The starting design was a 68-residue minibinder that lay with its second helix against a GCN5-related N-acetyltransferase from Actinomycetes.

Starting design: MARMELAEKIASFVPKGQSTTEIYWAIATLSDEEYDKAAKADEEELKELIKKLVEEGKLPEALRSRIK

Target: MSTDVREAAAHDNARWCAAVCASHGLTGRIDADAWSVPRRSPQWYPDAVTLRPGVDPEALLARIDAGAGASVKDSFADLDLSAYGFRVLFEAQWIHRRPTDPPADPPLTPVTTPEGLAAWASAHGGGELFRPALLADPHIRVLARHDERGAVVGGAVVSGDDPSGVSNLFSHVGDLGTIWRAVVATRPGVALVGYETAPDLPPARQAGFLPAGPLRVWLR

Structure prediction before any mutation:
Amino acid sequence: MSTDVREAAAHDNARWCAAVCASHGLTGRIDADAWSVPRRSPQWYPDAVTLRPGVDPEALLARIDAGAGASVKDSFADLDLSAYGFRVLFEAQWIHRRPTDPPADPPLTPVTTPEGLAAWASAHGGGELFRPALLADPHIRVLARHDERGAVVGGAVVSGDDPSGVSNLFSHVGDLGTIWRAVVATRPGVALVGYETAPDLPPARQAGFLPAGPLRVWLR
Amino acid sequence: MARMELAEKIASFVPKGQSTTEIYWAIATLSDEEYDKAAKADEEELKELIKKLVEEGKLPEALRSRIK
Repeated sequence: MSTDVREAAAHDNARWCAAVCASHGLTGRIDADAWSVPRRSPQWYPDAVTLRPGVDPEALLARIDAGAGASVKDSFADLDLSAYGFRVLFEAQWIHRRPTDPPADPPLTPVTTPEGLAAWASAHGGGELFRPALLADPHIRVLARHDERGAVVGGAVVSGDDPSGVSNLFSHVGDLGTIWRAVVATRPGVALVGYETAPDLPPARQAGFLPAGPLRVWLR
Repeated sequence: MARMELAEKIASFVPKGQSTTEIYWAIATLSDEEYDKAAKADEEELKELIKKLVEEGKLPEALRSRIK
């Protein structure tokens, strides 16, 4: 069911966001309604992620620093935060790929050292957002594609176990479809989830991902 | 031009290997002055502004090399 898929995808994404925040020393809170942090999350990461439809917006905003710059991932696209001074930052689709036979594509390579992570983060563009503590989490896989010189030229993050969440994809050498297929090759036999904005959906779809329902991100 | 529309415009300059999600986040965090300047820029002015913003740590480093 698409609701079950979105709930699993949102929960995995919340755990990924929590891992990033924890690597910055920011401990979040998770319950049936949402994951949230009590102070401003790192740049490019939300202050809260909803985990079910029908979350009460006032209760949600009470859990975060809801002033200017606050952001909320509305995983079921069912909040209206405009009355609280938020605006929609972007809309996206959750995506899901059922487990299949392994593709022939070469898999991505795990990043296991702080030096490797720094190179990966530089190639991605997120820089110091990706702290070495991430490497200690057994549910987080930072994955790279290297060129002949050993430079990172593409990659992704894969979080969780089954389903596994895919995020932070990038490619310096062609479109994202190659990276999507490489992620599938890295995690054969596992259901995969993620989300993408409309311009980024076609490469994921070509790798067998199908839309599983809308989400939006609100920013104050 | 809305910030979402500006991010879509910047995404159109970027090779297929760059995620647009980070661009939306970065555009959302620009100051009003930076945003207004970018929203009024033609393509060549915008590319120069992007390079400047990358230098300032306000846009991803890889974006500069990918637009030119």

All structures were computed, and every verdict on binding came from a prediction about the interface, not from a measurement.

On that helix, the binder's Trp25 nestled among the target's Trp44, Tyr45, Pro46, Phe90 and Val217. Around it, Thr21 and Tyr24 rested on target Phe90, Glu22 and Ala26 on target Trp44, and Ala28 on target Leu89 and Leu219. From the binder's loops, Thr20 hydrogen-bonded to target Thr197 and Asp200, while Pro60 leaned on target Trp44.

The first mutant, W25I, replaced the tryptophan lying between target Trp44 and Phe90. Predicted binding was greatly reduced, and the binder could not be placed reliably. A short, branched isoleucine probably could not span the surface that the broad indole ring had covered.

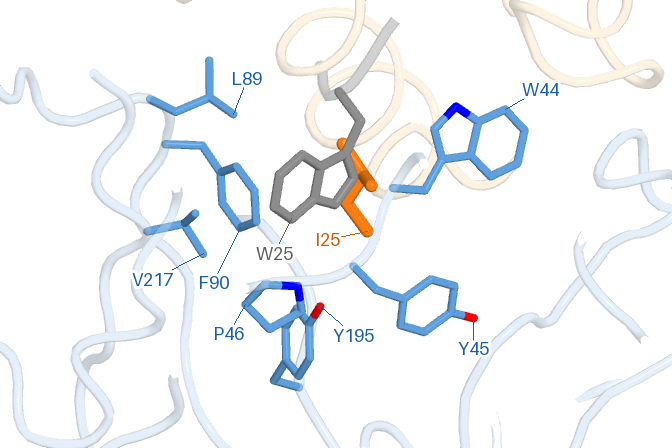
W25I near target Trp44, Tyr45 and Phe90, with the old side chain gray, the new one orange and target residues blue. Dashes in these pictures mark polar contacts in a single prediction; the text follows the consensus of the predictions, so the two can differ.

Y24F and A28V together altered the helix 2 residues touching target Phe90, Leu89 and Leu219. The pair sharply reduced predicted binding and left no trustworthy pose. Losing the tyrosine hydroxyl or adding bulk at position 28 might have been responsible, but the effects could not be separated.

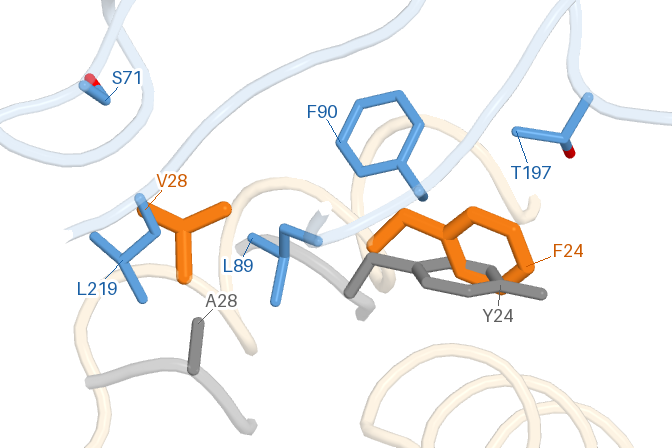
Y24F and A28V beside target Leu89, Phe90, Thr197 and Leu219.

A28L changed only the alanine facing Leu89 and Leu219 on the target's strands. Predicted binding was reduced, again without a dependable pose. Leucine matched these greasy neighbors chemically, so the likely problem was room: a closely seated helix may accommodate little more than a methyl group.

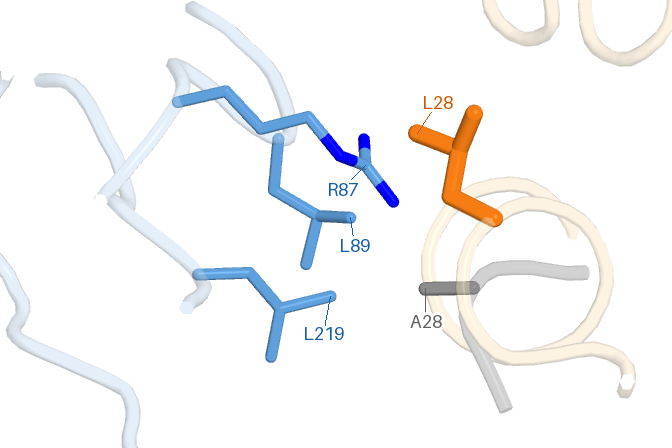
A28L with target Arg87, Leu89 and Leu219.

The next mutant combined K16E, at a loop lysine with no lasting target contact, and T29S, at a helix 2 threonine that grazed target Gln43. Predicted binding was greatly improved, and this became the parent. Ser29 settled against target Gln43 and hydrogen-bonded to the backbone of target Trp44, while Glu16 found no steady partner. Binder Thr21 gained a hydrogen bond to the backbone of target Thr197, Trp25 reached target Lys73, and Glu22 left target Trp44. The helix seemed to have reseated, though this mutant alone could not assign the credit.

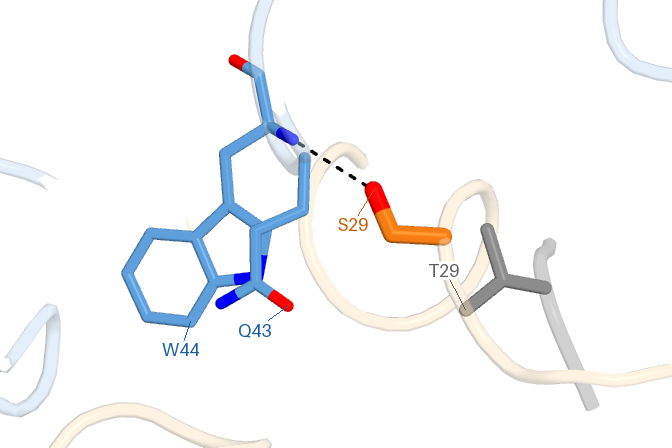
T29S next to target Gln43 and Trp44.

W25L removed an indole that now touched target Trp44, Pro46, Lys73, Phe90 and Val217 and hydrogen-bonded to target Tyr195. The result was a large reduction in predicted binding. Of those partners, leucine kept only Trp44 and Phe90, suggesting that hydrophobicity could not make up for lost reach and hydrogen bonding.

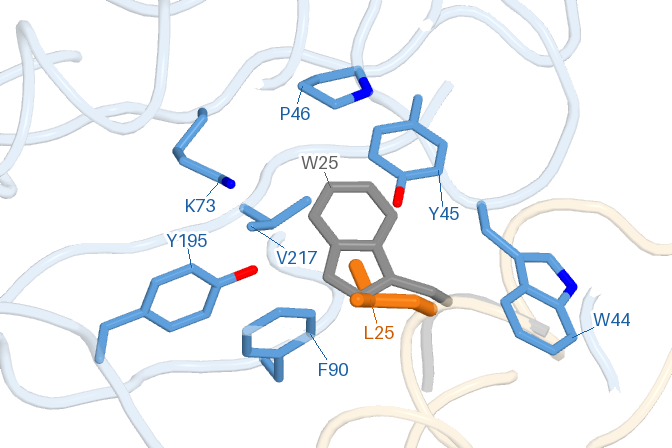
W25L among target Trp44, Lys73, Phe90 and Tyr195.

A26T changed the helix 2 alanine on target Trp44, and E61F came with it, replacing a helix 5 glutamate that lay on target Ala123 and paired backbones with target His124. Predicted binding was much reduced. With no reliable pose, neither mutation could be singled out, although both added bulk that might have crowded the interface.

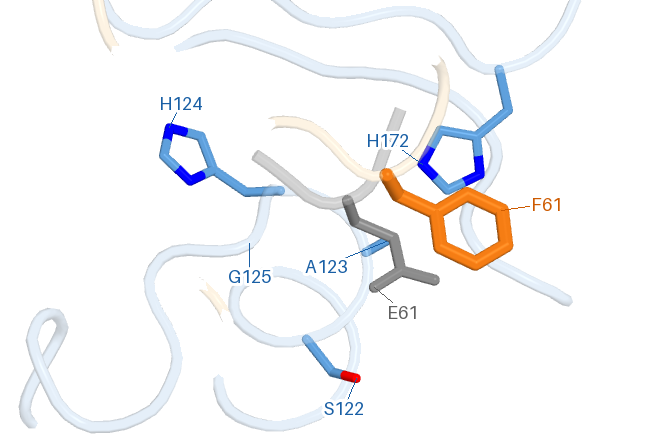
E61F near target Ala123, His124 and His172.

In the binder loop before helix 2, Q18K replaced a glutamine hydrogen-bonded to the backbone of target Gly174. This strongly reduced predicted binding. Lysine lay against target His172 instead, and binder Arg66 lost its hydrogen bond to that histidine's backbone. A neutral amide, able to both donate and accept hydrogen bonds, probably suited this target loop better.

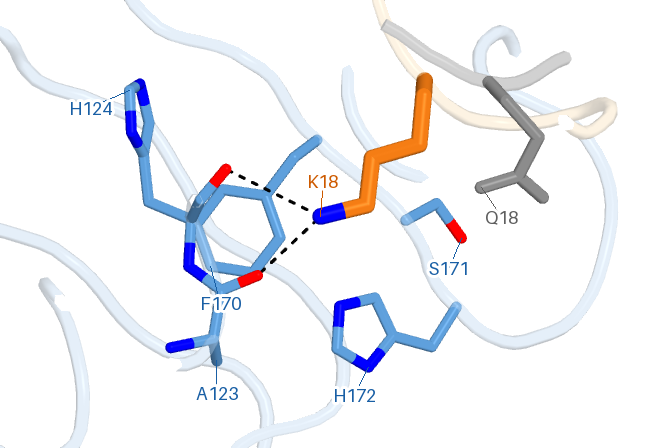
Q18K near target Ser171 and His172, with the old binder laid onto the new pose.

W25R exchanged the tryptophan that bridged target Trp44 and Phe90 and bonded to target Tyr195. Predicted binding was essentially unchanged, and the parent was kept. Arginine lay against target Tyr45 and Phe90 and hydrogen-bonded to the target's Tyr45, Asn168 and Trp44 backbone. Meanwhile, binder Ala28 lost its leucine contacts and Glu22 its bond to target His124. Unlike isoleucine or leucine, arginine shares tryptophan's reach and a flat group that donates hydrogen bonds, which may explain the tolerance.

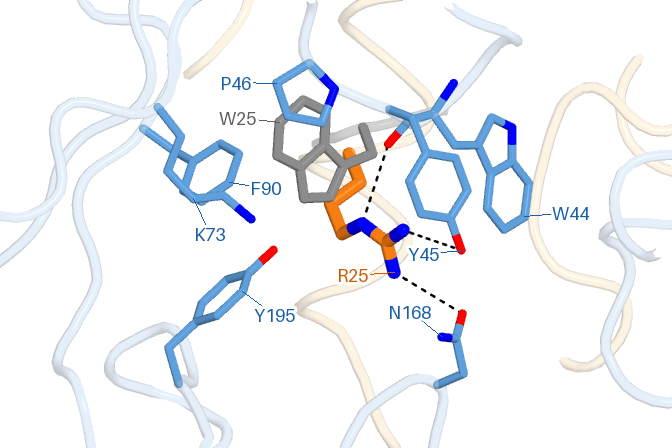
W25R among target Trp44, Tyr45, Phe90 and Asn168.

P60D put a charge in place of the loop proline resting on target Trp44. Predicted binding was heavily reduced. Aspartate touched target Gly125 instead, and although some contacts formed elsewhere, binder Thr21 lost its hydrogen bonds to target Glu196 and Thr197. Proline's rigid ring stacks well on aromatics and may have helped hold the whole binder in position.

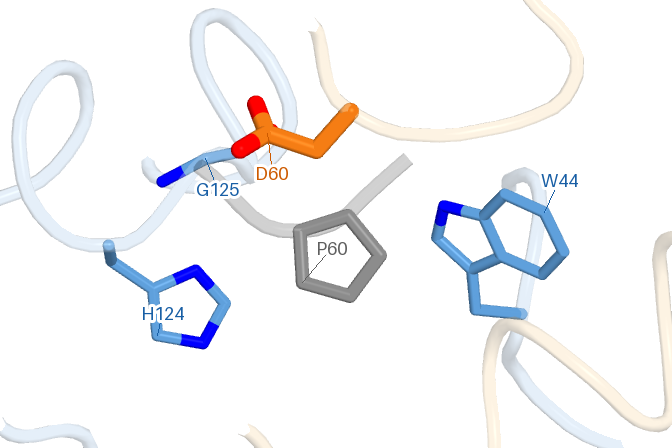
P60D with target Trp44, His124 and Gly125.

L59F enlarged the neighboring loop leucine, which only brushed target Trp44 and Gly125. Predicted binding improved, and the mutation was carried forward. Phenylalanine touched the same residues just as lightly, while binder Thr20, Glu22 and Ala26 each gave up an interaction, so the contacts did not explain the gain.

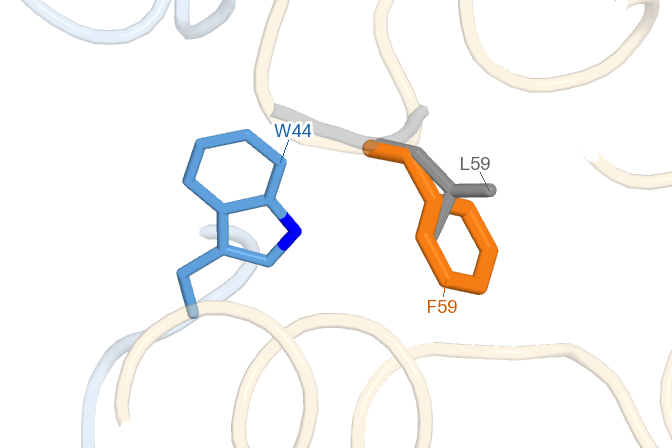
L59F beside target Trp44.

T21V swapped a hydroxyl for a methyl on the helix 2 threonine that hydrogen-bonded to target Glu196, Thr197 and Asp200. A steep reduction in predicted binding followed. Valine made none of those bonds and sat against target Tyr195, which lost its bond to binder Trp25. Because valine and threonine are nearly the same shape, the missing hydroxyl was the likely cause.

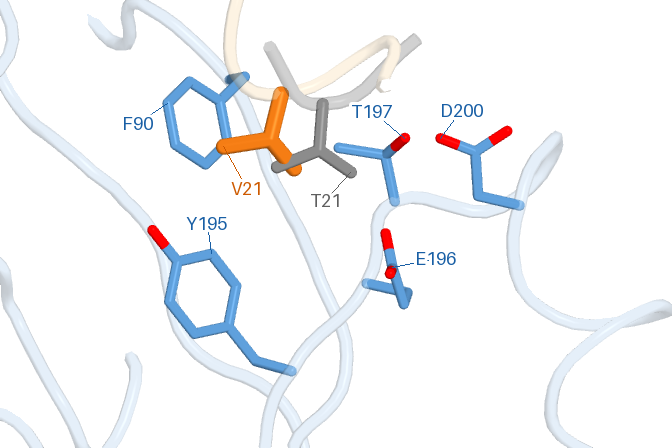
T21V near target Tyr195, Glu196, Thr197 and Asp200.

S29T restored the original threonine where serine touched target Gln43 and bonded to the backbone of target Trp44. Predicted binding was greatly reduced. Threonine kept the contact but lost the hydrogen bond, perhaps because its extra methyl turned the hydroxyl away. This reversal suggested that Ser29 had contributed to the earlier double mutant's gain.

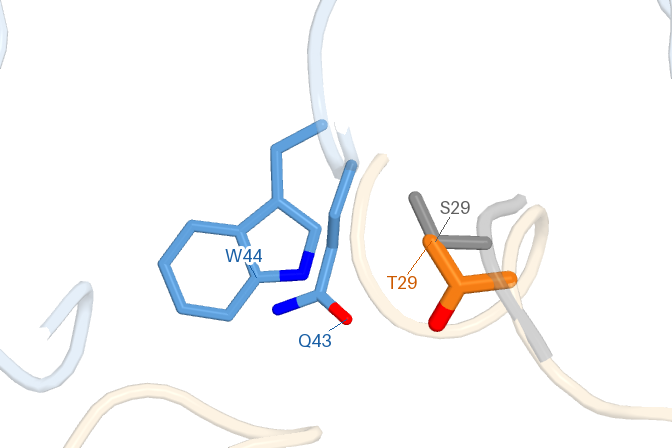
S29T next to target Gln43 and Trp44.

E16A removed a binder loop charge lying close to the similarly negative target Asp175. The mutation reduced predicted binding. Alanine only skimmed target Asp175 and Leu176. Relieving repulsion would ordinarily be expected to help, so the contacts offered no clear reason.

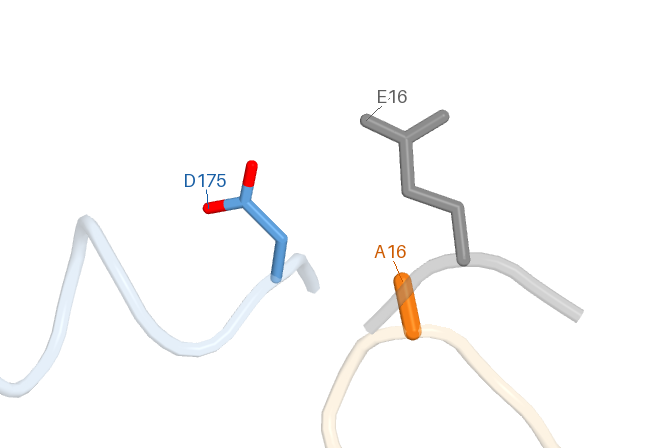
E16A beside target Asp175.

E61R reversed the charge of the helix 5 glutamate that met target Ala123 and the backbone of target His124. Predicted binding was sharply reduced. Yet arginine kept both interactions and added a hydrogen bond to the backbone of target Ser122. The contacts left the loss unexplained, though charge or size may have mattered.

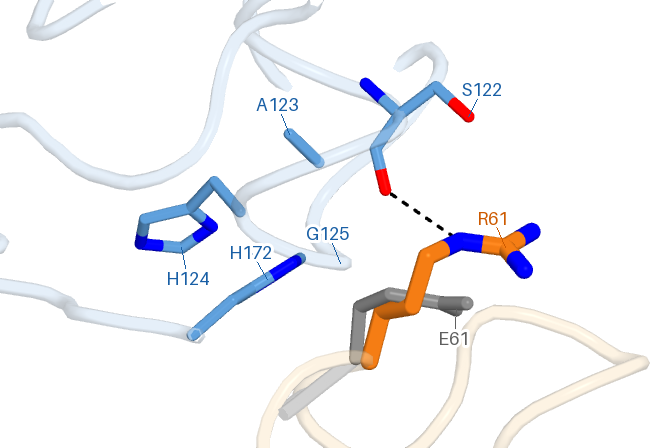
E61R near target Ser122, Ala123 and His124.

On helix 1, M4Q made a polar residue of the methionine touching target Leu89. Predicted binding was improved, and the mutant became the parent. Glutamine preserved that contact. Farther away, binder Gly17 and Gln18 gained hydrogen bonds to the backbones of target Leu176 and Gly174, and Thr20 traded a contact with target Pro199 for a bond to target Asp200. The benefit may therefore have been indirect, through a better-seated loop.

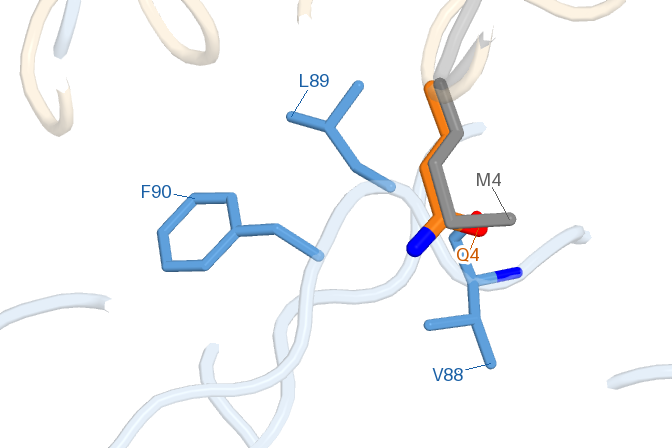
M4Q with target Val88, Leu89 and Phe90.

That mutant was the best design overall, carrying M4Q, K16E, T29S and L59F. Its interface was modelled with confidence, and its predicted binding was greatly improved over the start.

Final design: MARQELAEKIASFVPEGQSTTEIYWAIASLSDEEYDKAAKADEEELKELIKKLVEEGKFPEALRSRIK

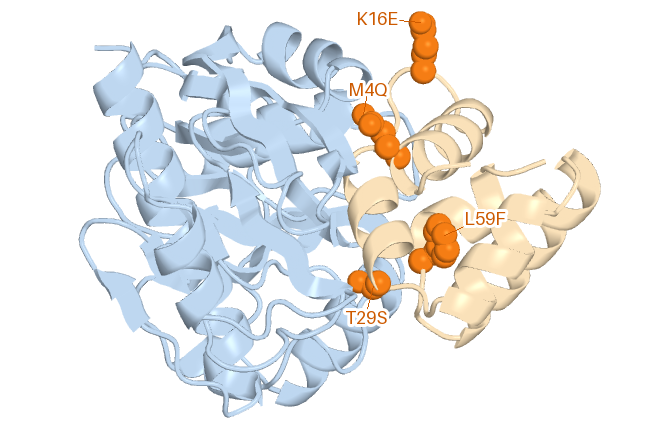
The final complex, with the target pale blue, the binder pale orange and side chains that differ from the start as orange spheres.

Taken together, the predictions favored a binder helix seated closely across target Trp44, Leu89 and Phe90. Binder position 25 needed a long side chain with a flat, hydrogen-bonding group, tryptophan or arginine, rather than leucine or isoleucine. On either side, they favored hydroxyls: threonine at 21 for target Glu196, Thr197 and Asp200, and serine at 29 for the backbone of target Trp44. Supporting preferences in the binder were alanine at 28, glutamine at 4 and 18, and proline at 60, along with glutamate at 16 and 61 and phenylalanine at 59 for less evident reasons. The changes to avoid, by these predictions, were extra bulk at 28 or 29, loss of the hydroxyl at 21, a positive charge at 18 or 61, and an acid in place of the proline facing target Trp44.